# Side-chain swaps in a minibinder against a Gemmatimonadota HIRAN domain-containing protein

The target was a HIRAN domain-containing protein from Gemmatimonadota.

Target sequence: MIPPLPQDHPATFRTSVHGTIFADRAARIDQLGEGDALVLIPDPPMEDDPMVWVHLGTGDPLGHLPPEINQWMATWLLRGGSATATVAKLHGHDVPSYKRLIIEITCAQPDT

Starting binder: MPEPELTPQQNELLVALAEDPERMRRFVERLAETDPELAAKFGPPEQIEELARRRLAERRAAQ

Co-folded model of the target and the binder:
């Protein structure tokens, strides 16, 4: 069963990836290309402020979603929500780290 | 016993938890406390742990 999205939230949206300033994550991001598939992994419910993590397909982390998305999406994914993520835009060092990796998320919606 | 149908994201979480027994234990405890219906879908703790280990093994074999 696919749980409902928050009221009026679009099923497809773009967002920045945060926590990308660390050298190991920045190096991984430098090797990405537009359209590359990424993996979303929610924190388990024992975390006080669960986040949704963004990983390479190989399993290495790149960062996490912004707070306003984590707020609903961590639980949504845990409860059976399903989403895909792809690289939408990549920016260089002339842009702050939290704006350098932009992904597009497409959330599965219930039939009917 | 039939395996539960899990989403790709739920499977990824189980794979990550299989590598960390302390987080796995807390996961099964907290899930039962916060969402008993979802906990029932995942099954008893030992069944969840075995599923997670199998998913991790499948992942490693594919790489």
């Amino acid at each position: 069963m696919i749980p409902p999205l928050p009221q009026d939230h679009p099923a497809t949206f773009r967002t920045s990836v945060h926590g990308t300033i660390f050298a190991d994550r920045a190096a991984r991001i430098d090797q990405l290309g537009e359209g590359d598939a990424l993996v979303l992994i929610p924190d388990p419910p024992m975390e006080d402020d669960p986040m949704v993590w963004v990983h390479l397909g190989t399993g290495d982390p790149l960062g996490h979603l912004p707070p306003e998305i984590n707020q609903w999406m961590a639980t949504w994914l845990l409860r059976g929500g399903s989403a895909t993520a792809t690289v939408a835009k990549l920016h260089g060092h002339d842009v702050p780290s939290y704006k350098r990796l932009i992904i597009e998320i497409t959330c599965a919606q219930p039939d009917t | 016993m039939p395996e539960p149908e899990l989403t790709p994201q739920q499977n990824e979480l189980l794979v990550a938890l299989a590598e960390d027994p302390e987080r796995m234990r807390r996961f099964v405890e907290r899930l039962a406390e916060t969402d008993p219906e979802l906990a029932a879908k995942f099954g008893p703790p030992e069944q969840i742990e075995e599923l997670a280990r199998r998913r991790l093994a499948e992942r490693r074999a594919a790489q």

All structures and binding outcomes described here came from computation rather than experiment.

## Helices 1 and 2 against the target's loops

With R26W/F27W, predicted binding went down. In the starting binder, R26 and F27 of helix 2 lay against a target loop, the arginine on M46 and the phenylalanine on P44 and P45. The mutant could not be placed on the target with confidence. Two bulky indoles may have crowded this loop, although their effects could not be separated. The starting design remained the parent, the best design so far and the basis for the next mutant.

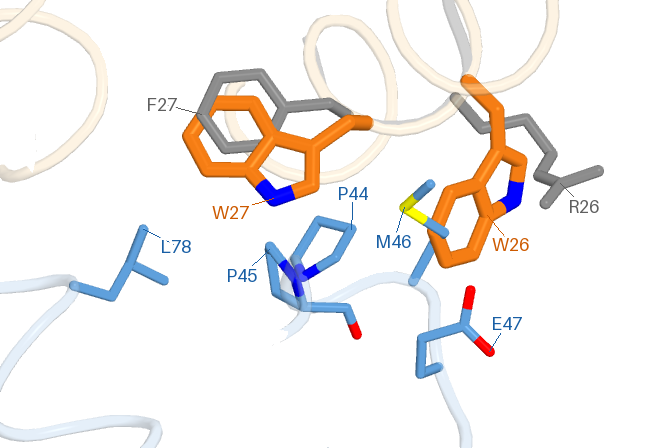
R26W/F27W laid onto the parent's pose near target P44, P45, M46 and E47, with old side chains in gray, new ones in orange and target residues in blue. Throughout, dashed lines are the polar contacts of just the one model drawn; some don't hold up in repeat predictions, and the text doesn't count them.

In this binder, Q9N boosted predicted binding. Q9, in helix 1, had touched target L40 and L77 and formed hydrogen bonds with S82 and the backbone of A83. N9 kept the L77 contact and the A83 bond, but exchanged the S82 bond for one to the backbone of L40. The shorter amide probably fitted better between these two stretches of backbone. Although binder R23 lost contact with M46, the mutant became the parent.

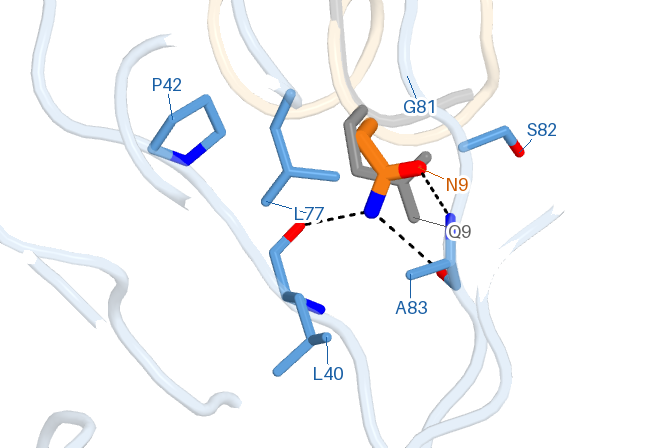
Q9N among target L40, L77, S82 and A83.

Predicted binding improved with E5V/T34V. Position 5, in the binder's N-terminal loop, had no lasting contact with the target as either residue. In helix 2, T34 had only grazed target P45, whereas V34 rested against it, and binder E37 gained a salt bridge to target R79. Replacing a hydroxyl with a methyl plausibly suited the nonpolar proline ring, but neither swap was tested alone. Both were carried forward.

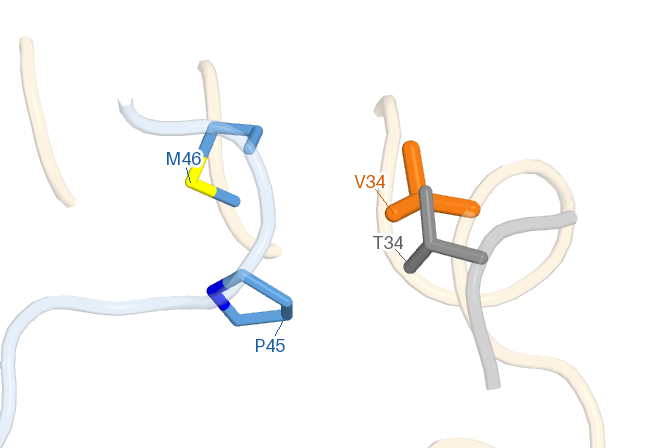
T34V beside target P45 and M46.

V34L/Q63R, when placed in the parent, seemed inconsequential for predicted binding. The longer L34 reached target M46 as well as P45. At the binder's C-terminus, R63 formed a hydrogen bond to the backbone of target T58, which Q63 had only brushed. The added contacts brought no evident net gain, for reasons the model left unclear, and neither swap was kept.

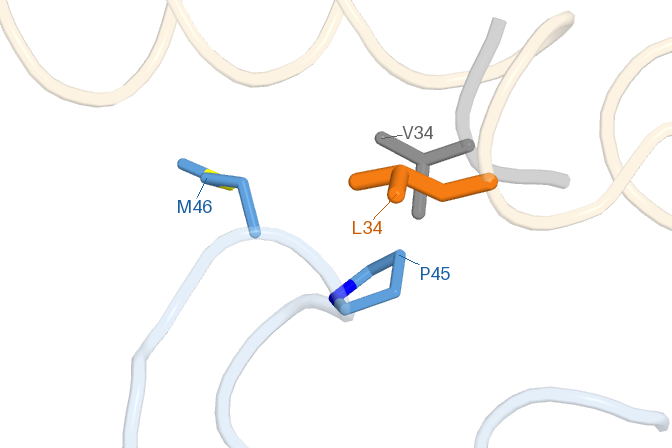
V34L beside target P45 and M46.

## The target-facing side of helix 1

Relative to the parent, N9Y made a far poorer predicted binder. The asparagine had linked the backbones of target L40 and A83 while touching L77, and with tyrosine no reliable binding arrangement emerged. A large aromatic ring probably could not fit where a compact amide had, nor reproduce its hydrogen bonds. N9 was retained.

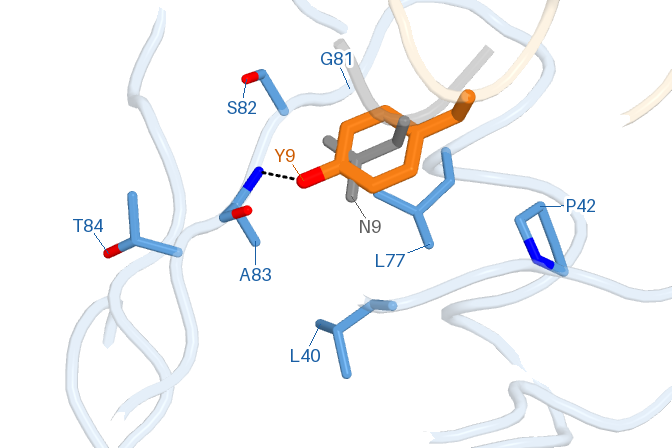
N9Y near target L40, L77, S82 and A83.

With L13W installed, the binder was predicted to be greatly inferior. L13, one helical turn beyond N9, had made a nonpolar contact with target P44. The mutant's position on the target was uncertain, so no new contacts could be assigned. Tryptophan is also hydrophobic, which suggested that its size or flat shape was the difficulty. The parent kept its leucine.

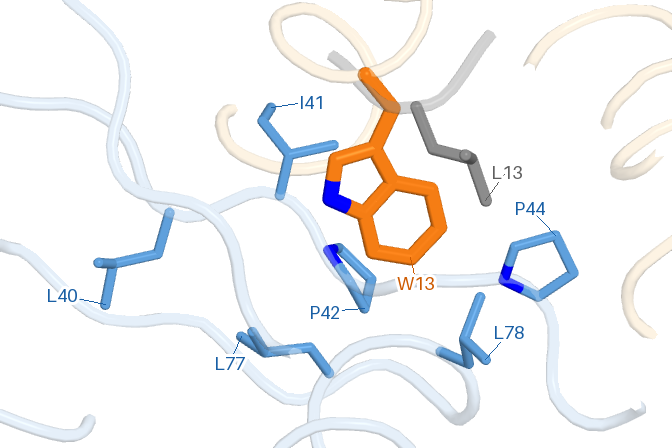
L13W near target I41, P42, P44 and L78.

## Around target L78 and R79

Modelled binding went down with D35F. In the loop after binder helix 2, D35 had formed a salt bridge with target R79. F35 instead lay against P45, T75 and R79, and binder R30 gained a contact with P45, but the bridge from binder E37 to R79 also disappeared. The new packing apparently did not compensate for leaving the arginine without these acidic partners. The swap was dropped.

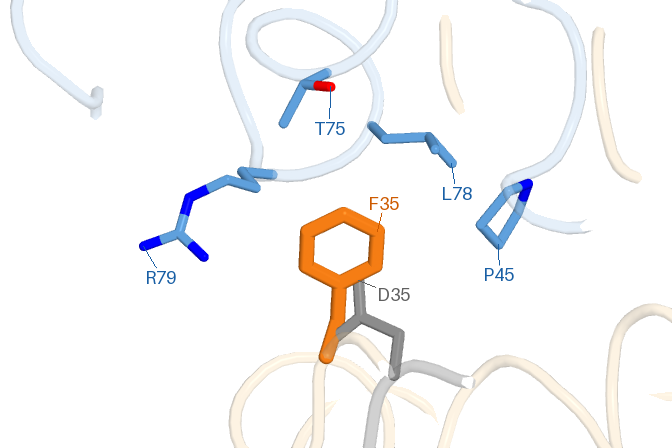
D35F among target P45, T75, L78 and R79.

In this binder, L13H/L38I sharply reduced predicted binding. The two leucines had covered target P44 from helix 1 and target L78 from helix 3, respectively, and the mutant gave no trustworthy model of the complex. Histidine put a polar ring at a nonpolar contact, while isoleucine moved a branch closer to the helix backbone. Either could have disturbed the fit, and neither was carried forward.

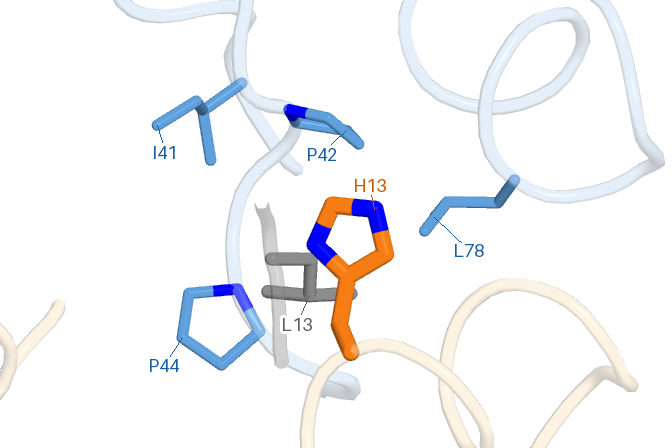
L13H near target I41, P42, P44 and L78.

As for D35K, predicted binding suffered severely. The swap replaced the acidic partner of target R79 with a positive side chain, and the binder could no longer be positioned reliably. Repulsion between lysine and arginine was a likely cause. Together with the smaller loss for neutral phenylalanine, this suggested that the site preferred a negative charge. D35 stayed.

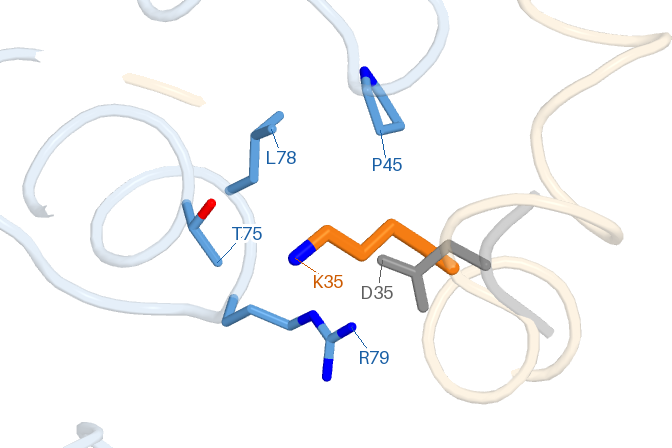
D35K laid onto the parent's pose near target P45, T75, L78 and R79.

L38W, introduced into the parent, appeared unfavorable to predicted binding. Binder L38 had packed against target L78, whereas W38 formed a hydrogen bond to that residue's backbone. The salt bridge between binder E37 and target R79 was lost as well. The indole's polar contact seemed a poor exchange for the fit of leucine and the neighboring ion pair, and the parent was unchanged.

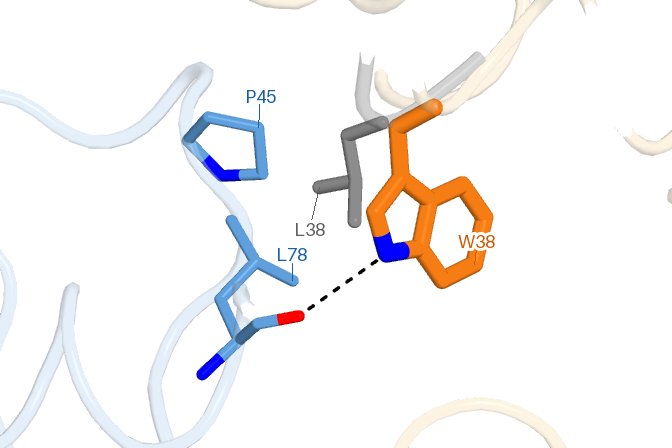
L38W beside target P45 and L78.

## The P44–M46 loop of the target

Compared with the parent, F27Y gave a much weaker binder in the predictions. In the parent, F27 touched target P44, P45 and M46, while Y27 kept the two prolines but lost the methionine. The residues differ only by a hydroxyl, which may have been costly to bury against this nonpolar patch or may have displaced the ring. Phenylalanine was retained.

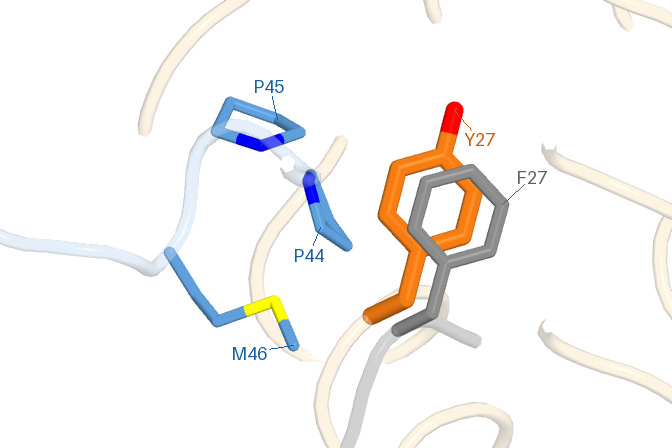
F27Y against target P44, P45 and M46.

With L13W/F27Y in place, the binder was expected to be far inferior. Both original residues had rested on target P44, with F27 extending to P45 and M46, and the double mutant found no dependable placement. Each swap had already caused a large predicted loss alone, and nothing indicated that one enlarged side chain made room for the other. Both were discarded.

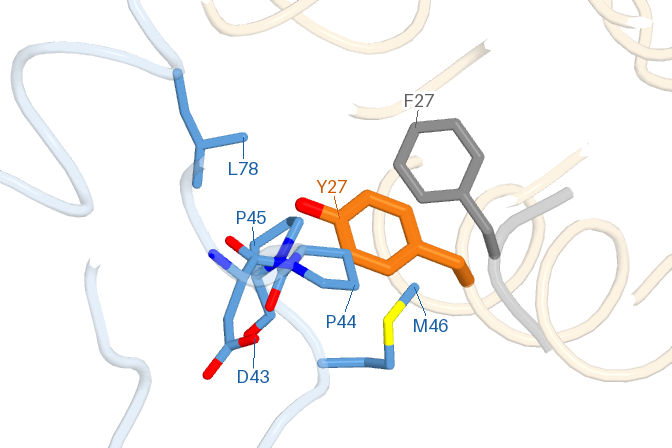
F27Y from the double mutant, laid onto the parent's pose near target P44, P45 and M46.

Predicted binding went up with R26H. In the parent, R26 made only glancing contact with target M46 and E47, whereas H26 settled against M46. A compact ring may have offered the methionine a steadier surface than the long, flexible arginine did. The earlier tryptophan here had been paired with F27W, so it said little about rings at position 26 alone. This mutant became the parent.

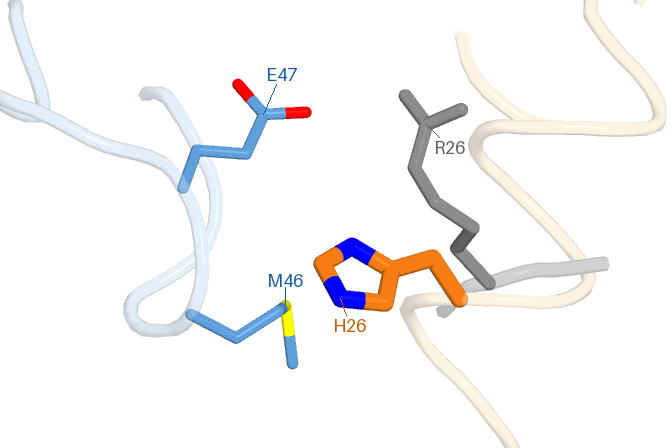
R26H beside target M46 and E47.

## Contacts along P45, M46 and L78

In this parent, F42H greatly reduced modelled binding. F42, in binder helix 3, had only skimmed target L78, and H42 made no persistent contact, while binder L13 gained one with target I41. These small changes did not explain so large a loss. The phenylalanine may have supported the binder's own hydrophobic packing, a role less suited to histidine. The swap was not kept.

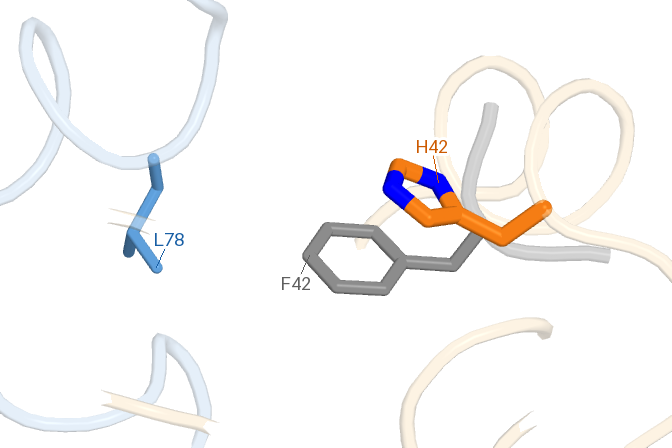
F42H near target L78.

In the case of H26R/V34E, predicted binding suffered heavily. The restored R26 still touched target M46, but E34 lost the hold that valine had on P45 and M46. Binder F27 and L31 also lost M46, although R23 gained contacts with P44 and M46, and L13 with I41. The loss exceeded the earlier gain from R26H, suggesting that a carboxylate beside this nonpolar patch added to the cost of restoring arginine. H26 and V34 were retained.

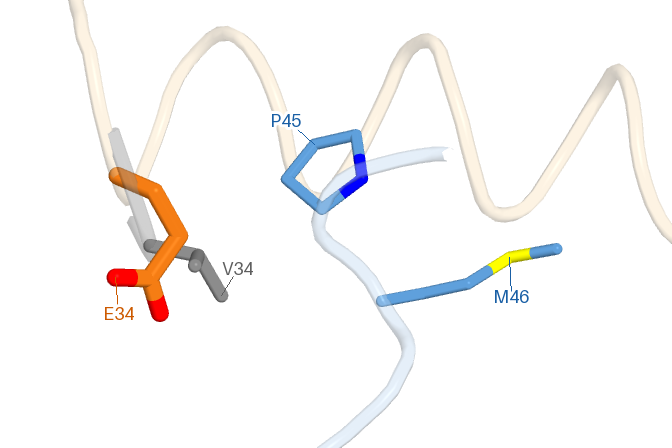
V34E near target P45 and M46.

L38W, when placed in the parent that now carried H26, seemed highly unfavorable to predicted binding. L38 had touched both target P45 and L78. W38 packed against L78 and bonded to its backbone, but no longer reached P45. Binder R30 and L31 lost M46, while R23 gained P44 and F27 gained P45. As in the earlier parent, the bulky indole appeared to unsettle neighboring contacts, and leucine was kept.

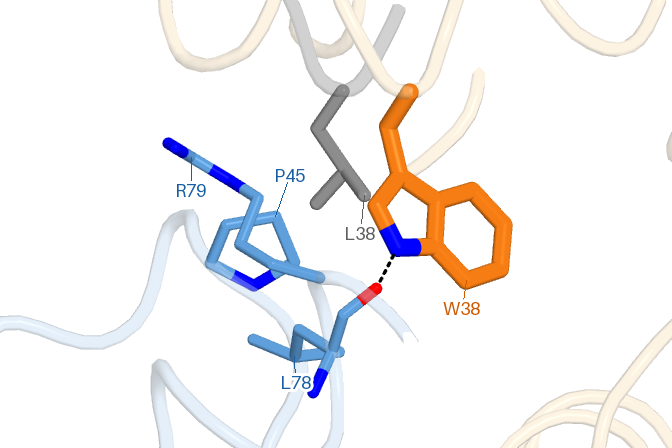
L38W near target P45, L78 and R79.

Relative to the parent, Q10D made the binder a far poorer predicted partner for the target. Q10, in helix 1, had formed a hydrogen bond to the backbone of target L78, at the end of a target helix. No credible bound arrangement was obtained with aspartate. Its shorter side chain lacks an amide donor and might be repelled by the carbonyl oxygens exposed at such a helix end. Q10 was retained.

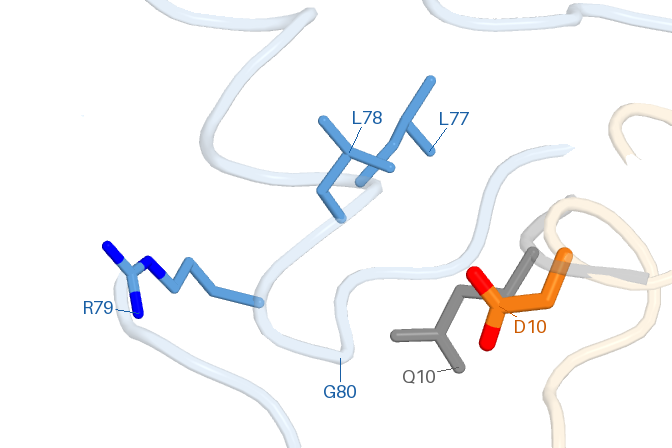
Q10D near target L77, L78, R79 and G80.

## The resulting interface

The best design carried E5V/Q9N/R26H/T34V. It was predicted to bind far better than the starting design, and its interface was modelled with confidence.

Final binder: MPEPVLTPNQNELLVALAEDPERMRHFVERLAEVDPELAAKFGPPEQIEELARRRLAERRAAQ

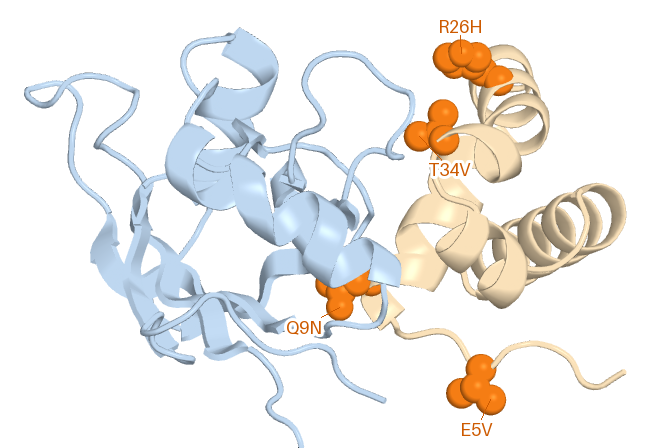
The whole final complex, with the target in pale blue, the binder in pale orange and the side chains that differ from the start as orange spheres.

The predictions favored amides on binder helix 1 that could reach the target's backbone: a short asparagine at position 9 for L40 and A83, and glutamine at position 10 for L78. Binder T7, against target G80 and S82, and E12, against V39 and I41, flanked these bonds but were not varied.

Over the target's P44–M46 loop, the predictions favored a closely fitted, mostly nonpolar surface. This meant leucine at binder position 13, histidine over arginine at 26, phenylalanine at 27 and an aliphatic residue at 34, where valine sufficed. Binder R30 and L31 also lay on this loop, and L38 spanned target P45 and L78. Phenylalanine was preferred to histidine at position 42 despite little direct contact. Opposite charges paired at the margins, with binder D35 meeting target R79 and the unvaried R23 meeting D43 and E47.

The swaps to avoid, according to the predictions, were large aromatics at binder positions 9, 13 and 38, an added hydroxyl at 27, aspartate at 10 and probably glutamate at 34, and any loss or reversal of the negative charge at 35. Additional contacts did not by themselves improve predicted binding, which appeared to depend more on matching the size and polarity of each side chain to its site.